The target was Rpo6, a small subunit of the DNA-directed RNA polymerase of TACK group archaea. Its binding site combined a largely nonpolar loop with charged and polar groups on neighboring helices and strands. The binder was a nanobody of 121 residues, numbered here sequentially along the chain rather than by an antibody convention.

Target sequence: MSEECKIELGPPHLTKFERAVIVGVRALQLSIGAPPLIDISKLPKRDALIIAREELRRGLLPITVKRRTQSGKEVLVPLDCLLKKEKEVFGEVPKLM

Starting nanobody: QVQLQESGGGLVQAGGSLRLSCTYSGQISRIFGLGWFRQAPGKERETVATILRRTGYTQYADAVKGRFTISRDNAKDTVYLEMNSLKPEDTAVYYCASKDYGSINFAFINWGQGTQVTVSS

The predicted pose of the binder on its target:
């Protein structure tokens, strides 16, 4: 019926810089005690960076990505929408393992 | 604001089935995920099942795995909990709740009023 995931600004995928910031911040949160969003018993390593990358890959992070036009207007783009569009355009992102 | 309304509760005999519905409205674009929670008398509220609105990713409490199924119908802005093989220990008030994008502590912050489920032996 209606289109749920329209990317209002920027490419229809998560950029390398956006990915690095998201993973880095989440890994820091995990390192200081935030509970994981996944069952970590099945991961090859229980490293905060590995956990953060897997949480991102599964689309479990309730965050929006801030993007800015050259005029300075800011748009908040749901992360899970970017991941969905990325999969539609480029295919499945490989697991980290 | 996000509004949540549960329905479908009632009295059912052990081994029976029941389907709960939760219709959400308002600022739906804020909703990242939804879930079903329950609280029995004298006990703390506990997570039953959760679902991500856009992707459909689900998680279940161990106590309900294999018996309960959470699903969503985004065209109807509705989340369901299908409950099978019900036991007396499933008796509780069942709540629908939602989690917004931007949640700092990943908390469910929007809550329905609850619907009573009673499972008789």
């Amino acid at each position: 019926m209606s289109e749920e995931c329209k990317i209002e600004l920027g490419p229809p995928h998560l950029t390398k810089f956006e990915r690095a910031v998201i993973v880095g911040v989440r890994a820091l949160q995990l390192s200081i005690g935030a509970p994981p969003l996944i069952d970590i018993s099945k991961l090859p390593k229980r490293d905060a960076l590995i956990i953060a990358r897997e949480e991102l890959r599964r689309g479990l992070l309730p965050i929006t990505v801030k993007r800015r036009t050259q005029s300075g207007k800011e748009v908040l783009v749901p992360l899970d929408c970017l991941l969905k569009k990325e999969k539609e355009v480029f295919g499945e992102v490989p697991k980290l393992m | 604001q996000v509004q949540l309304q549960e329905s479908g509760g009632g009295l059912v005999q052990a081994g029976g089935s029941l389907r709960l519905s939760c219709t959400y409205s308002g600022q739906i674009s804020r909703i990242f995920g939804l879930g079903w929670f329950r609280q029995a008398p004298g006990k703390e509220r506990e997570t039953v099942a959760t679902i991500l609105r856009r992707t459909g990713y689900t998680q279940y409490a161990d106590a309900v795995k294999g018996r309960f199924t959470i699903s969503r119908d985004n065209a109807k802005d509705t989340v369901y909990l299908e409950m099978n093989s019900l036991k007396p220990e499933d008796t509780a008030v069942y709540y629908c709740a939602s989690k917004d994008y931007g949640s700092i502590n990943f908390a469910f912050i929007n809550w329905g009023q609850g619907t009573q489920v009673t499972v008789s032996s």

All structures were computed, and every verdict on binding was drawn from those models, not from measurement.

The site centered on the target's L60, L61, P62 and I63, flanked by R26, L37, R58, T64 and D80. From the binder's CDR1, F32 lay against the central loop. In CDR2, R54 paired with target D80, Y57 met R58, and L52 touched L60. CDR3 contributed K99, Y101, G102 and F106. Each mutant was built on the current lead, initially this starting design, and compared with it.

If F32W+G102I was made, binding was predicted to be far poorer. Binder F32 had rested on target L60, L61, P62 and D80, while G102 formed a backbone hydrogen bond with P62. The mutant had no reliable docking position. A larger ring or a branched side chain could have crowded this close approach, but the two swaps could not be separated.

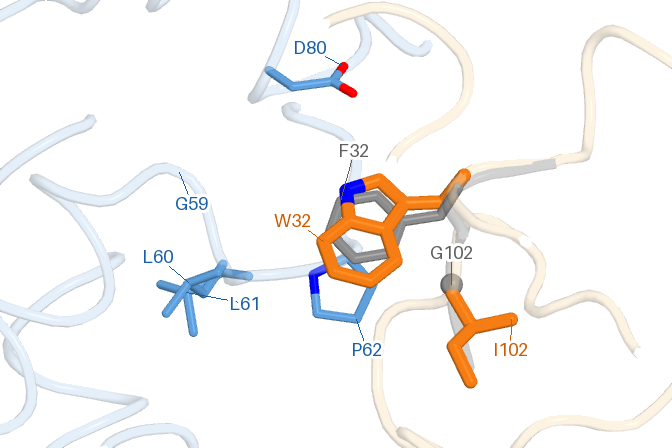
F32W+G102I near target L60, L61, P62 and D80, with old side chains in gray, new ones in orange and target residues in blue. Only one of the repeated predictions is pictured each time, with dashes for its possible hydrogen bonds; only those that persist from model to model count as bonds in the text.

Once Y57N+F106I was introduced, the nanobody became a weaker binder in the model. N57 hydrogen-bonded to the backbone of target R58 but lacked the tyrosine's packing against R58 and L60. I106 held none of the phenylalanine's contacts with R26, L37, L61 and P62. Binder I104 reached R26 instead, apparently too little to make up for the missing rings.

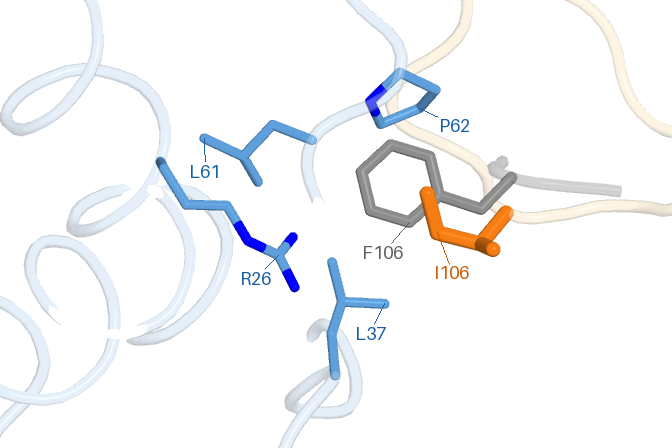
F106I beside target R26, L37, L61 and P62.

F32R+R53N greatly weakened predicted binding, and no dependable complex emerged. Binder R53 had made no lasting contact with the target, so suspicion fell on position 32, where a charged side chain replaced a ring lying on leucines and proline. That remained an inference.

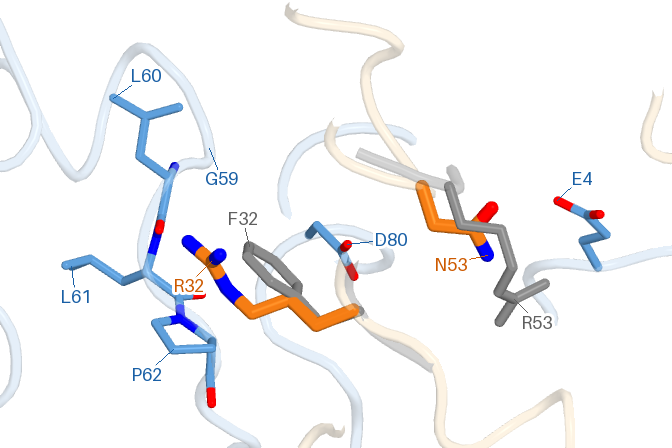
F32R+R53N laid onto the earlier design's pose, near target E4, L60, L61, P62 and D80.

Binding after K99R+D100I was predicted to be stronger, and this mutant became the current lead. R99 lay against target P62 as the lysine had, and I100, like the aspartate, only grazed it. Binder F106 gained contact with I63. The pair may have settled CDR3 more favorably, though neither swap could be credited alone.

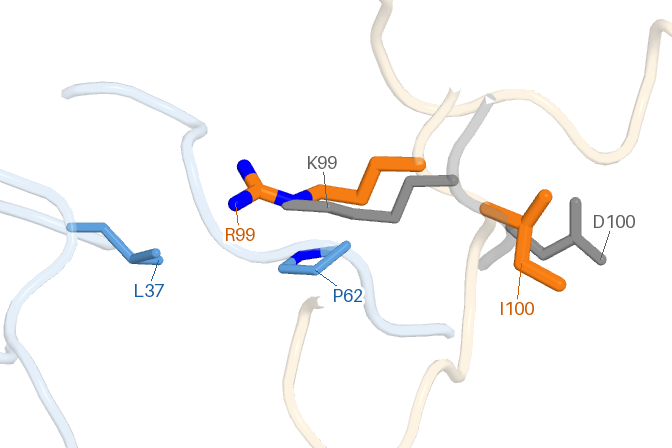
K99R+D100I with target L37 and P62.

If I100F was made, binding was expected to be poorer. The new ring hardly reached target P62, while binder R99 lost its contact with P62 and F106 lost I63. Position 100 seemed to act through its neighbors, with the bulky ring disturbing the loop and adding no useful surface.

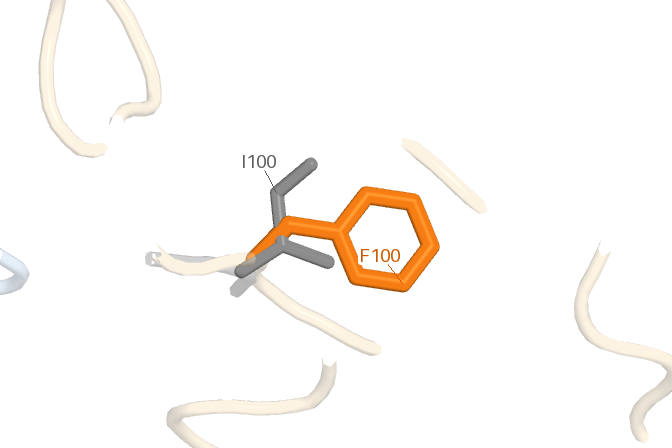
I100F, with no target residue close enough to be drawn.

Once R54S+Y57D+F106Y was introduced, the nanobody was modelled as a much weaker binder. S54 hydrogen-bonded to target D80, but the arginine's salt bridge and its packing on C5 were gone. D57 scarcely met R58, despite their opposite charges, and left L60. Y106 kept L37, P62 and I63 but lost R26 and L61. Any of these losses could have contributed.

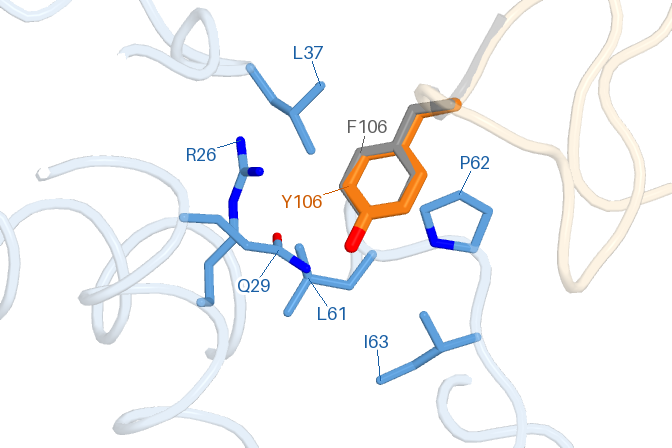
F106Y among target R26, Q29, L37, L61, P62 and I63.

F32P sharply weakened computed binding, leaving no credible binding mode. This single swap showed that binder position 32 mattered in its own right. Proline probably could not cover target L60, L61, P62 and D80 as phenylalanine had, and it may also have bent CDR1.

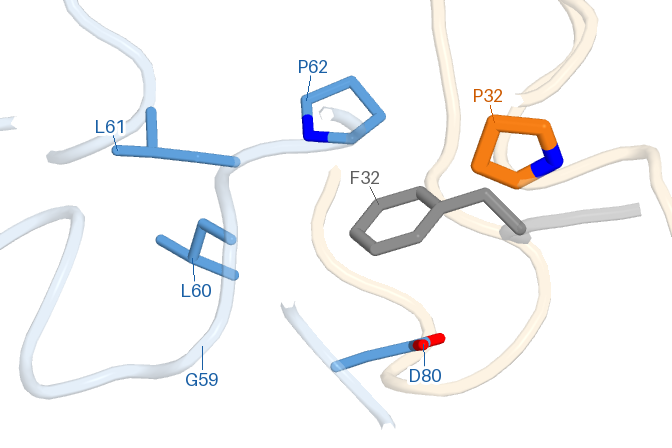
F32P facing target G59, L60, L61, P62 and D80.

Binding after F32Y+L52M+I100V was predicted to be far weaker, with no well-defined complex. Binder F32 and L52 had both touched target L60, whereas I100 had been peripheral. A tyrosine hydroxyl might have been hard to accommodate against the nonpolar loop, but the accompanying swaps left the cause open.

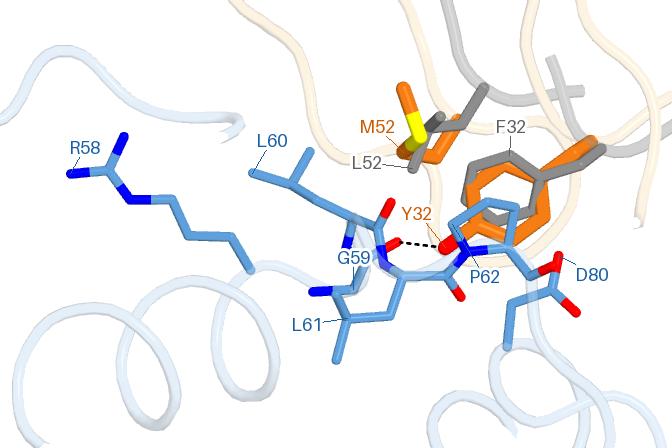
F32Y+L52M near target R58, L60, L61, P62 and D80.

If G102N was made, binding was predicted to be better, and the swap joined K99R+D100I in the current lead. N102 preserved the backbone hydrogen bond to target P62 and added hydrogen bonds to both the backbone and side chain of T64. A small amide, able to donate and accept, appeared well matched to the polar groups at the start of this strand.

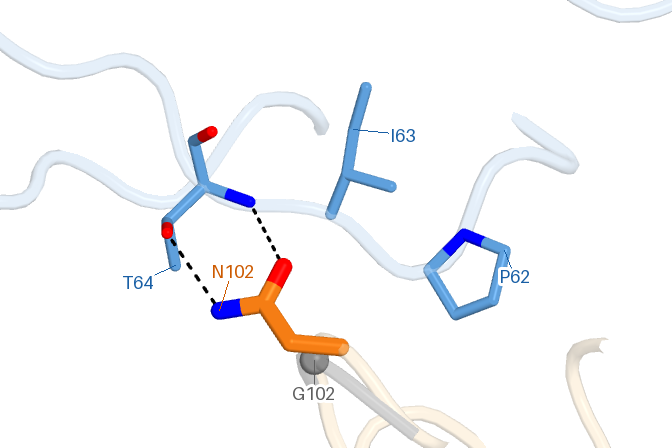
G102N alongside target P62, I63 and T64.

Once R30S was introduced, the nanobody was neither a tighter nor a weaker binder by prediction, and the swap was not kept. Neither side chain at this CDR1 position made sustained contact with the target. Binder F106 lost its contact with L61 at no evident cost.

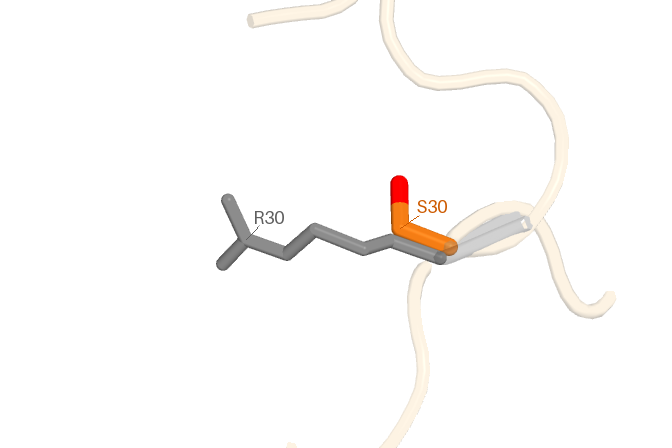
R30S, with no target residue near enough to be shown.

Y101I+N102G+F106M severely weakened modelled binding, and the complex could not be placed with confidence. Binder Y101 had spanned target P62, I63, T64, P78 and D80, hydrogen-bonding to D80 as isoleucine could not. Reverting N102 removed the amide that engaged T64, and methionine replaced the ring that reached from R26 to I63. Much of CDR3's binding surface had changed at once.

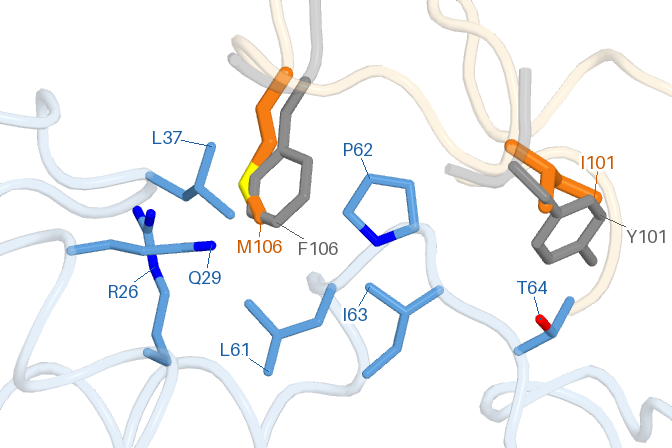
F106M and Y101I with target R26, L37, L61, P62, I63 and T64.

Binding after Y57G+R99D+F106L was expected to be much weaker, and no convincing arrangement was found. Glycine removed the side chain that had met target R58 and L60, aspartate reversed the charge beside P62, and leucine shrank the group facing R26 and L37. Their separate effects were unresolved.

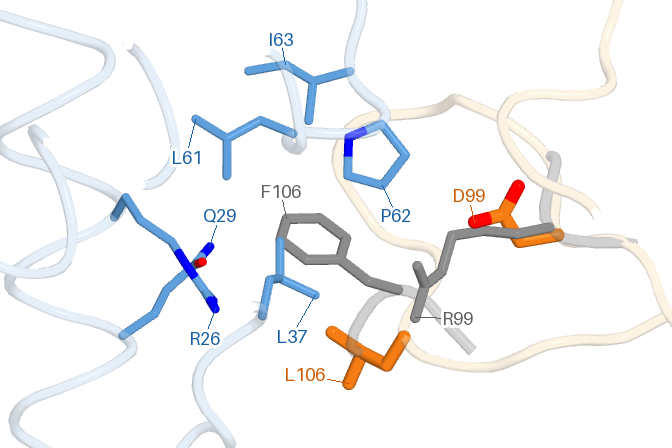
F106L and R99D laid onto the earlier design's pose, near target R26, L37, L61, P62 and I63.

If F32M+Y57F+Y101I was made, predicted binding was far poorer, again without a trustworthy docking position. All the new side chains were hydrophobic, but they lacked the ring at 32, the hydroxyl at 57 available to target R58, and both features at 101, beside D80. Nonpolar character alone seemed insufficient.

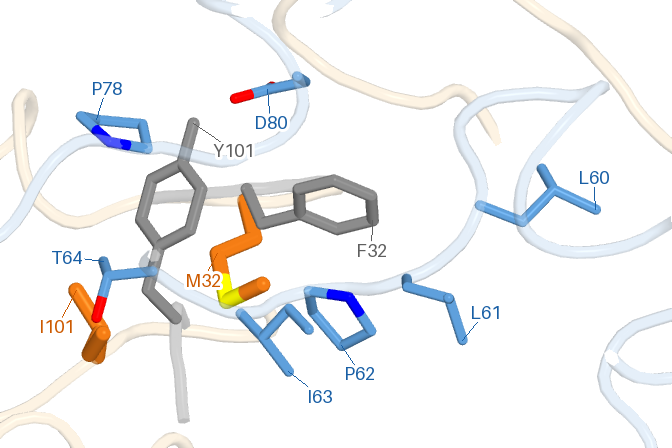
Y101I and F32M laid onto the earlier design's pose, near target L60, P62, T64, P78 and D80.

Once R30S+G33S+I100P was introduced, the nanobody became a tighter binder in the model, and all three swaps passed into the current lead. Positions 30 and 33 made no steady contact before or after, and P100 only brushed target P62, as isoleucine had. Binder R54 gained packing against D80, while F106 lost L61. These small shifts did not readily explain the gain. Since R30S alone had been about neutral, S33 or P100 may have helped shape the loops.

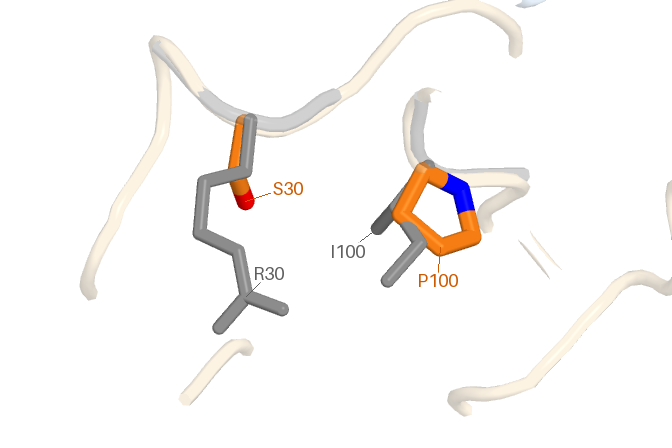
I100P and R30S, with no target residue within drawing range.

R53H+Q59F+F106V greatly weakened predicted binding. Position 53 stayed out of contact, but F59 gave up the glutamine's hydrogen bond to the backbone of target L37 and its packing on L60. V106 retained only L37, losing R26, P62 and I63. The salt bridge from binder R54 to D80 also disappeared, suggesting that the disturbance spread across the site.

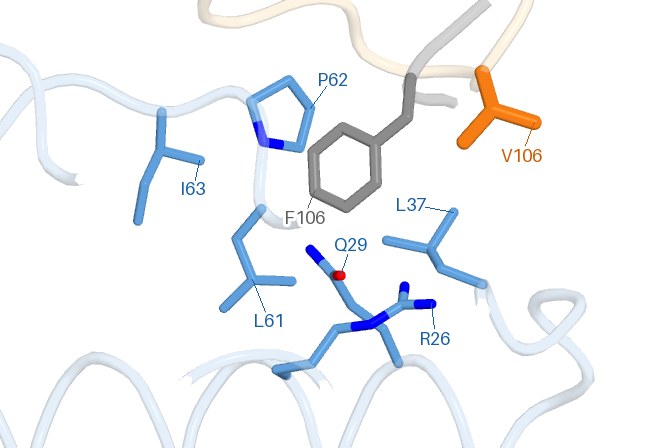
F106V opposite target R26, Q29, L37, L61, P62 and I63.

Binding after F32I was computed to be far weaker. Isoleucine still touched target P62 and D80 but no longer reached L60 or L61. Binder Y101 lost P62 and I63, and R54 lost its packing on D80. A new salt bridge from R54 to target E3 and a contact from N102 to I63 did not compensate. The flat phenyl ring apparently both covered the leucines and helped seat the surrounding binder residues.

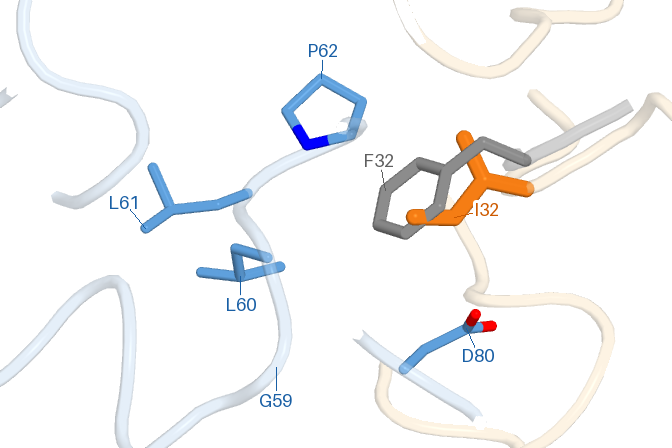
F32I against target G59, L60, L61, P62 and D80.

If F106L was made, binding was predicted to be poorer. Leucine kept target L37 and P62 but lost R26 and I63. Isolated here, the swap suggested that the phenyl ring's reach mattered, and perhaps also its ability to lie against an arginine side chain.

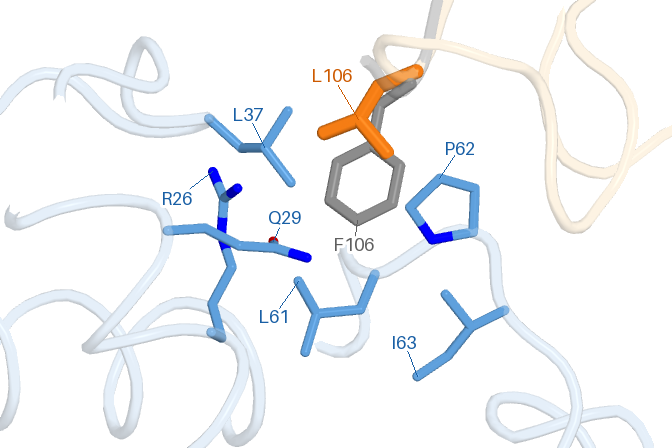
F106L near target R26, Q29, L37, L61, P62 and I63.

Once R54G+P100Y was introduced, the nanobody was expected to be a much weaker binder. Glycine lost the salt bridge to target D80 and the packing on D80 and C81, and barely reached C5. Binder T55 came against D80, C81 and K84, but L52 left L60 and Y57 let go of R58, as though CDR2 had shifted. Y100 remained marginal to P62, although the earlier I100F result suggested that its ring could share the blame.

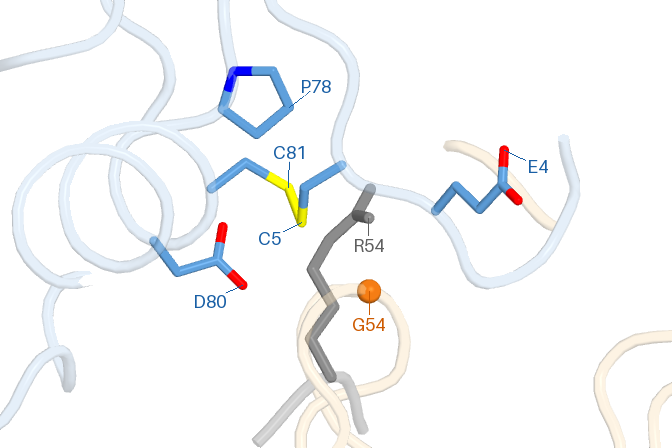
R54G near target E4, C5, P78, D80 and C81.

The best design overall was therefore the lead carrying R30S+G33S+K99R+D100P+G102N relative to the start. It was predicted to bind far better than the starting nanobody, with a confidently modelled interface.

Final nanobody: QVQLQESGGGLVQAGGSLRLSCTYSGQISSIFSLGWFRQAPGKERETVATILRRTGYTQYADAVKGRFTISRDNAKDTVYLEMNSLKPEDTAVYYCASRPYNSINFAFINWGQGTQVTVSS

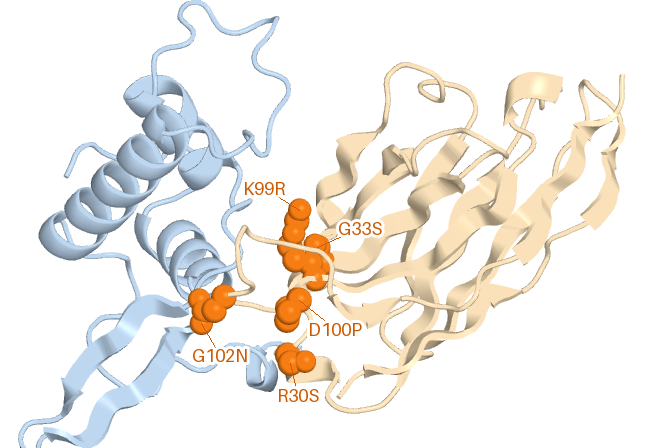
The whole final complex, with the target in pale blue, the binder in pale orange and side chains that differ from the start as orange spheres.

The predictions favored a binder that covered the target's L60 to I63 loop with aromatic rings and secured its margins with polar contacts. Single swaps supported phenylalanine at binder position 32, over L60, L61 and P62, and at 106, between R26, L37, P62 and I63. They also supported asparagine at 102, which engaged T64 while keeping the backbone bond to P62.

The case for the other contacts rested on the models and on combined swaps. These favored tyrosine at 101 and arginine at 54 for target D80, tyrosine at 57 for R58, glutamine at 59 for the L37 backbone, and leucine at 52 for L60. Arginine at 99, proline at 100 and serine at 33 arrived in favorable combinations, without individual proof. The changes to avoid, by prediction, were aliphatic replacements for the central rings, a bulky aromatic at 100, and the loss of side chains that paired with target D80 and R58.